# Reading the interface between a minibinder and a bacterial monooxygenase

The target was an antibiotic biosynthesis monooxygenase from Alphaproteobacteria.

Target sequence: MSGLVITVDFTIKPGCMSAFRQLMDANAIASCRDEPGCRRFDVLVPADDADRIFLYEIYDDRAAFEAHLKSPHFIRFDRDSADLVLDKRVAQFTLACEGSRT

Starting minibinder, 80 residues: QDFGRFSYFGEYYLRAREIIRERGILDFSFSFRWRRRPDGSATFTLDLPGNPELAREIERLLDRLFEEYRRRRERLARAR

In silico complex, binder last:
């Protein structure tokens, strides 16, 4: 069964990463807990840039991702984090192969 | 806080997808970027392969929506 992969690359205002992470981690946890169509939501920290965050998200399909965008936890995250973000880049992929060990 | 539409990123993304579907493009992949400028304005950049003119049209609309949101927010702040 194919999936929809969303990647997000954030640049955060200097000095705001701790505040951003509190909001983002809560959104990631709520997404996996409350959205039946959210298969994965990872928050990744680049090794060489203290002001960047990368997201790796997997949804059942486009409708599941749109449901995520309309969810109360995403709307709260998006509203409360807006002033902390300098740049947000969203890309979309089809999951062609998942190299799962399980 | 401002409860109007287009006060947050998700609404801009959904509006872009809505327009693409309305033009009959039903199964597409695109990338989407929101970038804040030092003056508080923002730019939207879309990469929609095969439909660059539509991408530019959507960018212009989203820029206008964001500016309308900024002006509305300033009016509400002054009214207080």

The site combined a helical surface, from target Arg62 to Asp83, with a strand edge, from Leu86 to Gln92. The binder laid its first helix and nearby loops against the helices and paired its first strand with that edge.

All structures and outcomes here were computed, not measured. Each trial was compared with the baseline, the best design up to that point, and swaps were carried forward only when they produced a new baseline.

## 1. Ser31Asp

With Ser31Asp included, the binder was predicted to track the baseline closely. On the binder's strand, aspartate rested against target Ala91 as serine had, and its charge found no partner. Binder Tyr13 gained a hydrogen bond to target Gln92, without evident benefit.

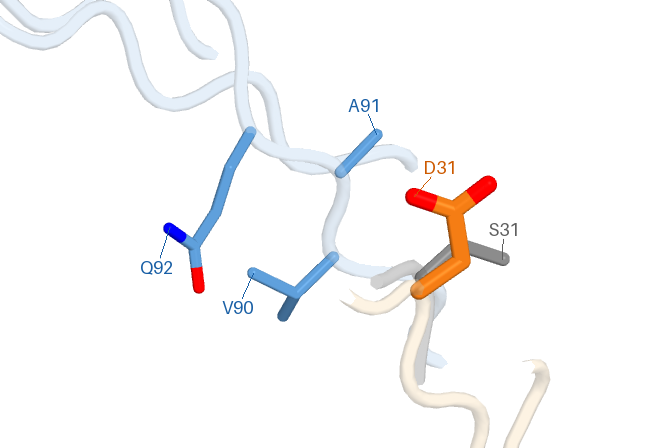
Ser31Asp beside target Val90, Ala91 and Gln92, with the old side chain gray, the new one orange and target residues blue. Only one of the repeated predictions is pictured each time, with dashes for its possible hydrogen bonds; the text counts only contacts that most of the models share.

## 2. Arg17Lys

The swap was Arg17Lys, and the predicted verdict was neutral for binding. In the binder's first helix, lysine kept the hydrogen bond to target Gln92 and still placed a positive charge near target Arg62. The salt bridge to target Glu66 disappeared, apparently at little cost.

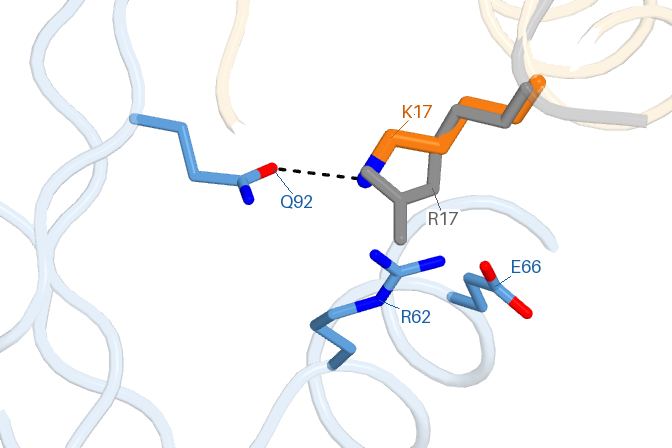
Arg17Lys with target Arg62, Glu66 and Gln92.

## 3. Arg35Asp

With Arg35Asp in place, modelled binding was far worse. This strand arginine had lain against target Asp87, so aspartate may have brought two negative charges together. The variant could not be placed reliably on the target, leaving that explanation unconfirmed.

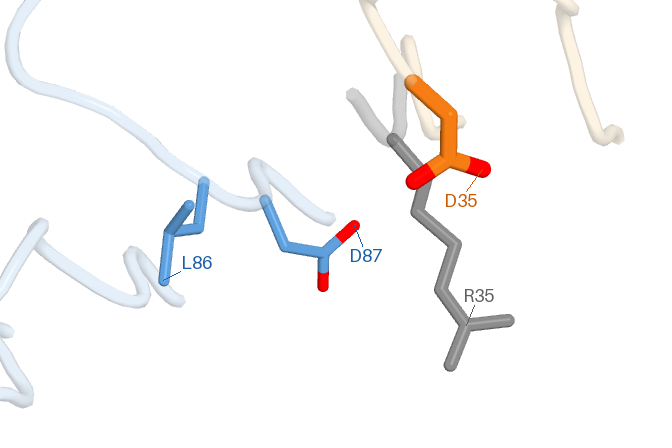
Arg35Asp with target Leu86 and Asp87.

## 4. Arg33Tyr

A binder carrying Arg33Tyr was expected to underperform the baseline. From the strand, tyrosine touched target Asp87 and Arg89 but could not reproduce arginine's salt bridge to Asp87. That loss seemingly outweighed any relief from removing a positive charge near Arg89.

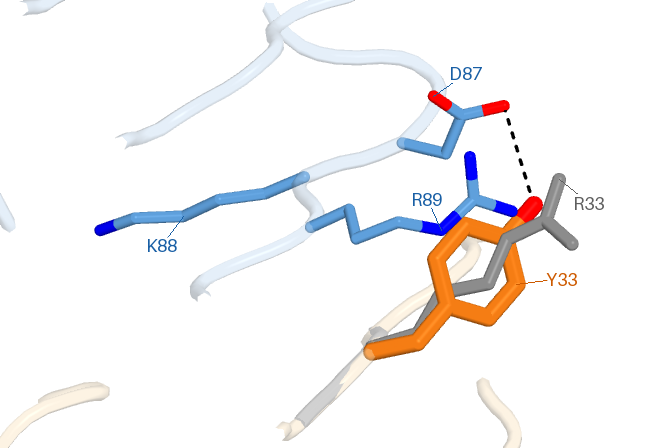
Arg33Tyr with target Asp87, Lys88 and Arg89.

## 5. Phe30Asn and Arg36Phe

The swaps were Phe30Asn and Arg36Phe, and the computed verdict was weaker binding. Loop residue 30, previously in marginal contact, gained hydrogen bonds to target Gln92. On the strand, Phe36 kept the backbone pairing with target Leu86 but lost the salt bridge to Asp83 and hydrogen bonds to the Ala82 and Val85 backbones. Those losses may have dominated, though neither swap was tested alone.

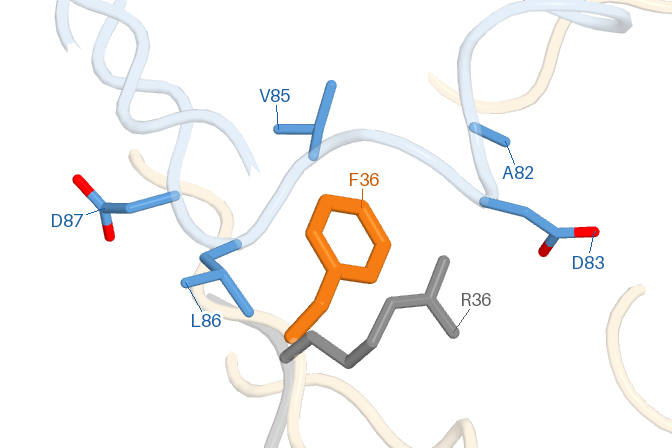
Arg36Phe with target Ala82, Asp83, Val85 and Leu86.

## 6. Phe6His and Ser31Asp

With Phe6His and Ser31Asp in place, predicted binding improved, and this design became the baseline. In the opening loop, His6 grazed target Arg79, whereas phenylalanine had made no lasting contact. Binder Asp31 formed a salt bridge with target Arg89, and binder Ser7 gained a hydrogen bond to target Asp78. Since Ser31Asp alone had been neutral, the gain probably needed His6, either by itself or in combination.

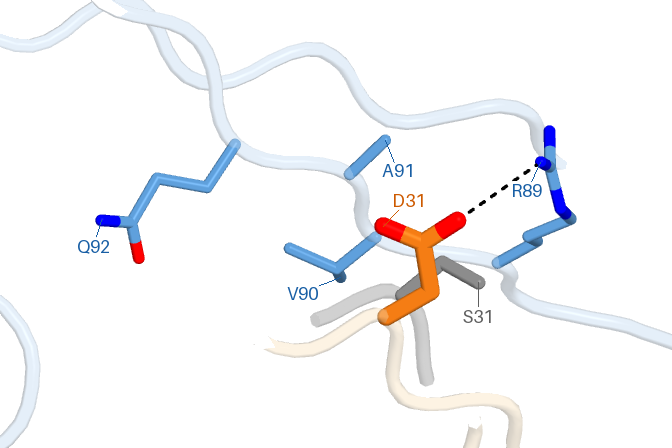
Ser31Asp with target Arg89, Val90, Ala91 and Gln92.

## 7. Arg33Ser

With Arg33Ser included, the binder was predicted to fall behind the baseline. Serine still touched target Arg89, but the salt bridge to target Asp87 vanished, as did the one between binder Asp31 and target Arg89. Both a large and a small neutral replacement had now done worse, suggesting that charge mattered here.

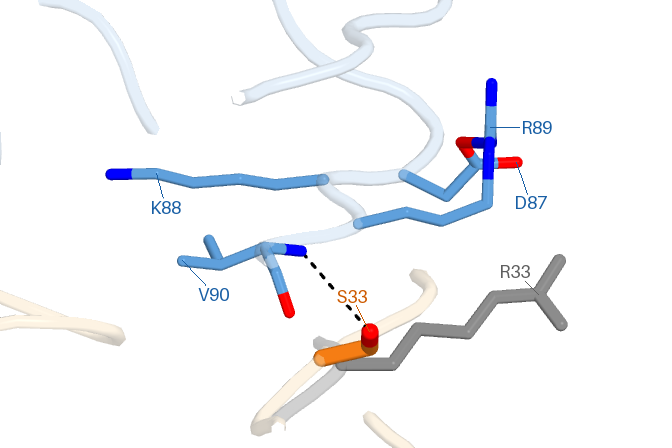
Arg33Ser with target Asp87, Lys88, Arg89 and Val90.

## 8. Phe9His

The swap was Phe9His, and the predicted verdict was strongly destabilizing for binding. At the start of the binder's first helix, phenylalanine had nestled against target Lys88 and Val90. Histidine added hydrogen bonds to target Asp78 and Lys88 but lost Val90. Polar groups must shed water to form such bonds, so these probably compensated poorly for the hydrophobic contact.

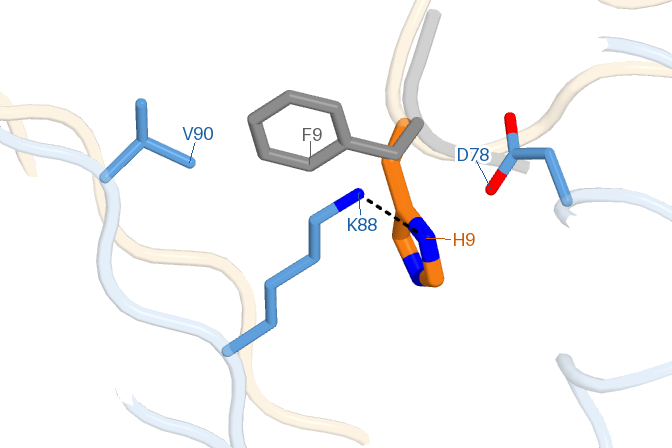
Phe9His with target Asp78, Lys88 and Val90.

## 9. His6Glu and Phe9Tyr

With His6Glu and Phe9Tyr in place, modelled binding was worse. Loop residue 6 shifted from target Arg79 to Ile75, while Tyr9 retained phenylalanine's contacts. Binder Arg36 lost its hydrogen bond to the target Val85 backbone. These modest changes did not clearly explain the decline or implicate either swap.

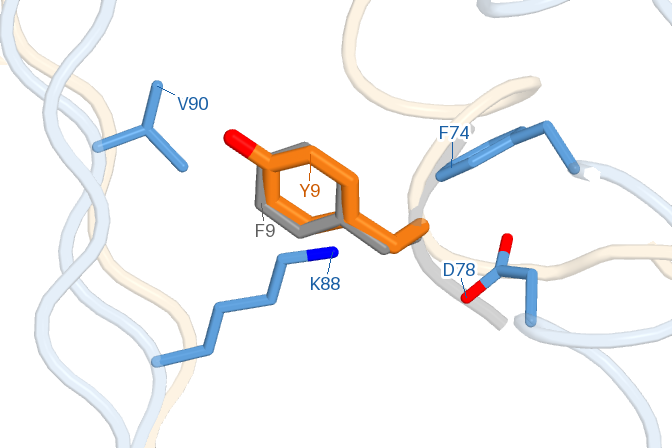
Phe9Tyr with target Phe74, Asp78, Lys88 and Val90.

## 10. Ser7Phe

A binder carrying Ser7Phe was expected to outbind the baseline, and replaced it. This loop position traded a hydrogen bond to target Asp78 for nonpolar contact with target Ala82. Its neighbours adjusted: His6 settled against target Arg79, and Tyr8 moved from target Ala82 to Ile75 and Arg79. A better fit of the whole loop may have supplied the gain.

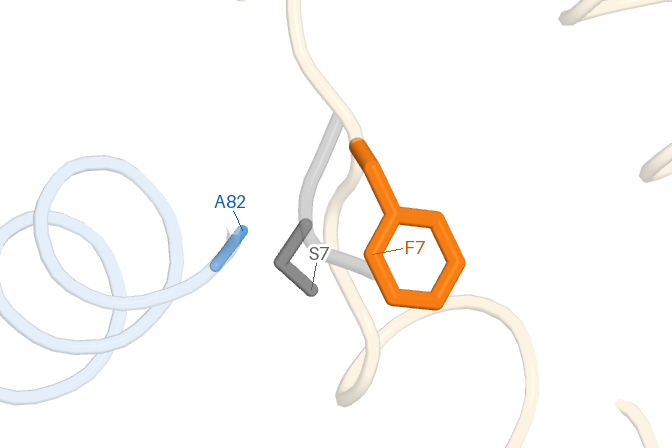
Ser7Phe near target Ala82, with the old binder laid onto the new pose.

## 11. Tyr8Leu

The swap was Tyr8Leu, and the computed verdict was neutral for binding. In the same loop, leucine kept contact with target Arg79 and exchanged Ile75 for Asp78. A sizeable aliphatic side chain apparently served about as well as the ring.

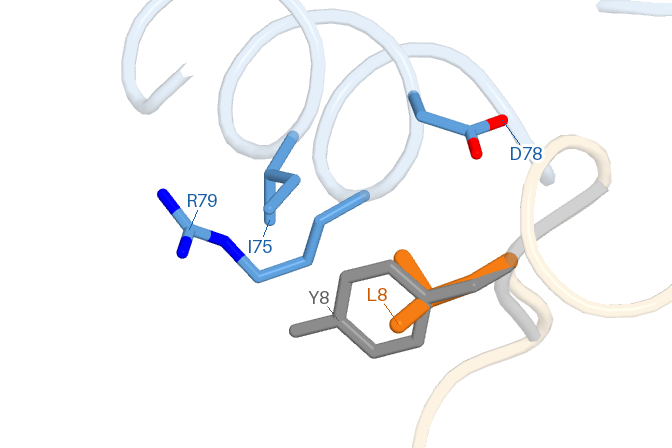
Tyr8Leu with target Ile75, Asp78 and Arg79.

## 12. Asp31His

With Asp31His in place, predicted binding stayed about the same. Histidine gave up the strand's salt bridge to target Arg89 and leaned on Ala91, while binder Phe30 gained backbone pairing with target Gln92. Either the bridge was worth little or the new contacts offset its loss.

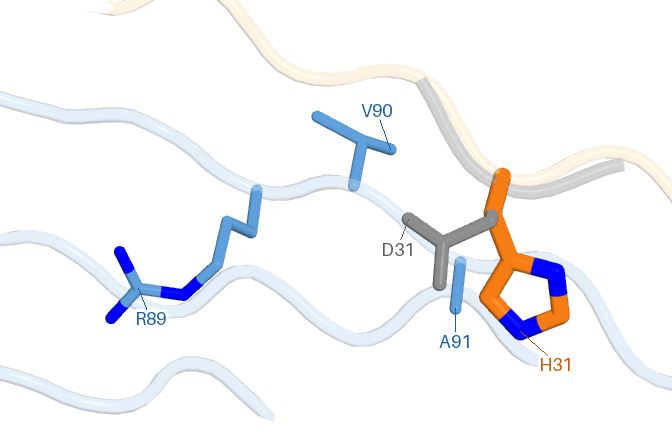
Asp31His with target Arg89, Val90 and Ala91.

## 13. Arg17Ala

With Arg17Ala included, the binder was predicted to outbind the baseline, and the swap was kept. Shortening this helix residue sacrificed a salt bridge to target Glu66 and a hydrogen bond to Gln92. It also removed the positive charge beside target Arg62, which now formed a hydrogen bond with binder Tyr13. Relief of repulsion or crowding was a plausible cause, consistent with the long, positive lysine having brought no gain.

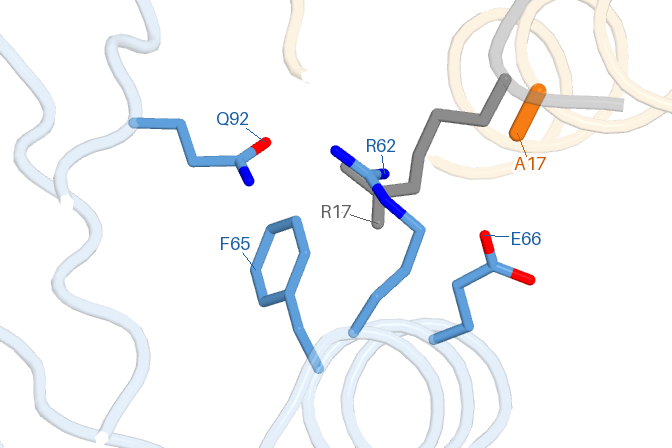
Arg17Ala with target Arg62, Phe65, Glu66 and Gln92.

## 14. His6Gln and Arg36Tyr

The swaps were His6Gln and Arg36Tyr, and the predicted verdict was destabilizing for binding. Gln6 lost the loop's contact with target Arg79. Tyr36 preserved strand pairing but lost the hydrogen bond to target Ala82, and target Asp83 lost its salt bridges to binder residues 36 and 73. This echoed trial 5, although a second swap again obscured the cause.

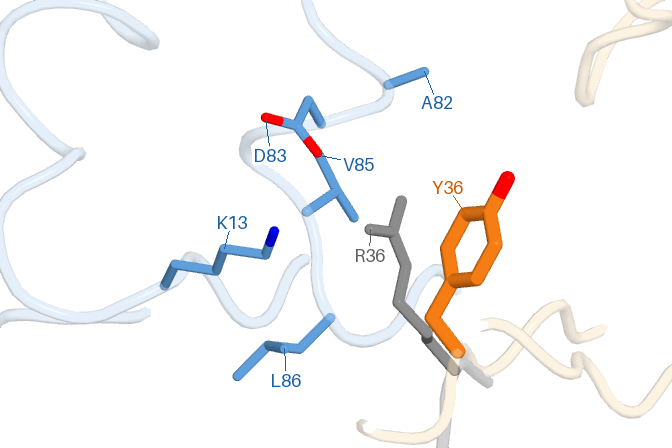
Arg36Tyr with target Lys13, Ala82, Asp83, Val85 and Leu86.

## 15. Phe7Tyr

With Phe7Tyr in place, modelled binding weakened. Unlike phenylalanine against target Ala82, tyrosine found no stable partner, and binder His6 and Tyr8 lost target Arg79 and Ile75, respectively. The added hydroxyl perhaps suited this nonpolar spot poorly and unsettled the loop.

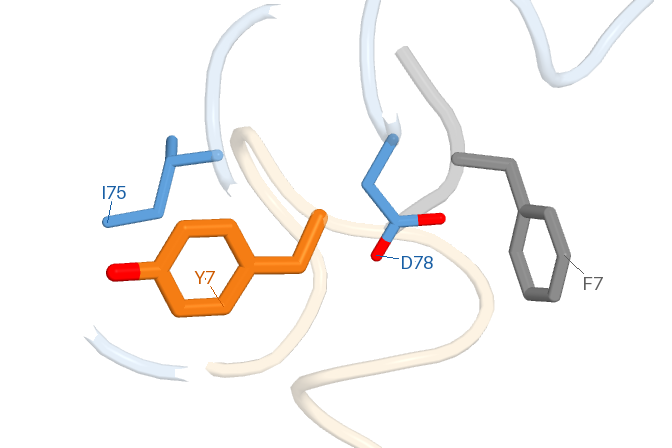
Phe7Tyr with target Ile75 and Asp78, the old binder laid onto the new pose.

## 16. Tyr8Ser and Ser29Asp

A binder carrying Tyr8Ser and Ser29Asp was expected to underperform the baseline. Ser8 exchanged contact with target Ile75 and Arg79 for a hydrogen bond to Asp78. In the loop before the strand, Asp29 hydrogen-bonded to target Gln92, which serine had only brushed. Since leucine had been tolerated at position 8, lost bulk was a reasonable suspect, but the swaps were not separated.

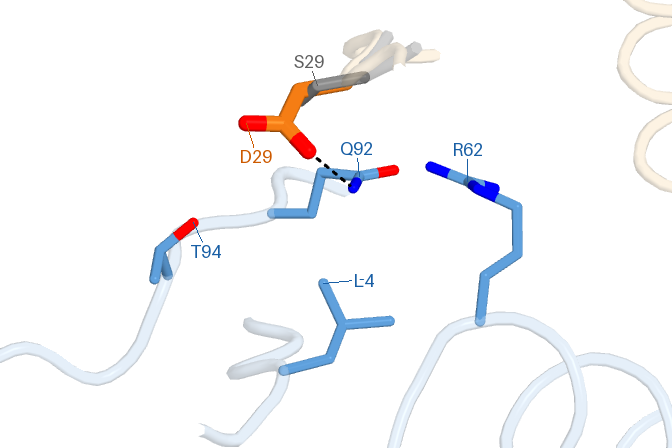
Ser29Asp with target Leu4, Arg62, Gln92 and Thr94.

## 17. Arg21Trp and Phe30Ala

The swaps were Arg21Trp and Phe30Ala, and the computed verdict was much weaker binding. Helix residue 21 lost its salt bridge to target Glu66 and lay against Arg62 instead. Binder loop residues 28 and 30 both lost contact with that arginine, while gaining backbone hydrogen bonds to target Gln92. The missing bridge, the lost aromatic contacts or both could have been responsible.

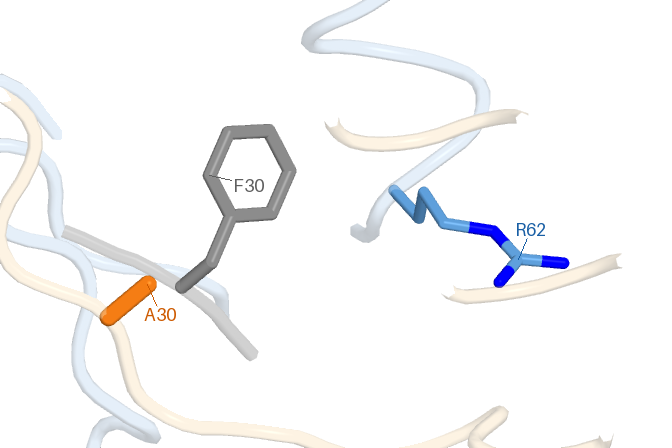
Phe30Ala with target Arg62.

## The resulting design

The best design came from trial 13 and carried Phe6His, Ser7Phe, Arg17Ala and Ser31Asp. Its predicted binding was far better than that of the start, and its interface was modelled with confidence.

Final sequence: QDFGRHFYFGEYYLRAAEIIRERGILDFSFDFRWRRRPDGSATFTLDLPGNPELAREIERLLDRLFEEYRRRRERLARAR

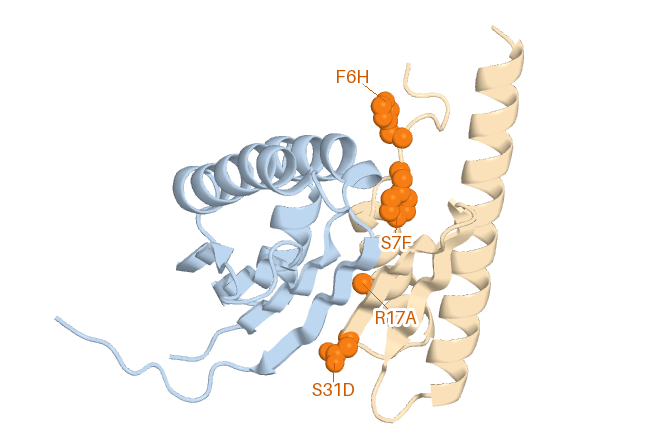
The final complex, with the target pale blue, the binder pale orange and side chains that differ from the start as orange spheres.

## What this target wanted from a binder

The predictions favored a strand paired through binder residues 32, 34 and 36 with the backbone of target Val90, Lys88 and Leu86. Arginines at binder positions 33 and 35 suited target Asp87. Binder Arg36 facing target Asp83 and binder Arg21 facing target Glu66 also appeared worth keeping, though that evidence came from paired swaps.

Against the helices, the models preferred phenylalanine at binder positions 7 and 9, probably a bulky residue at 8 and histidine at 6, and a small, uncharged side chain at 17. Binder Tyr13 and Leu14 covered the surface around target Leu69 but were never varied, while position 31 tolerated several side chains.

The predictions argued against placing positive charge beside target Arg62 or negative charge beside target Asp87, and against trading hydrophobic contact for extra hydrogen bonds.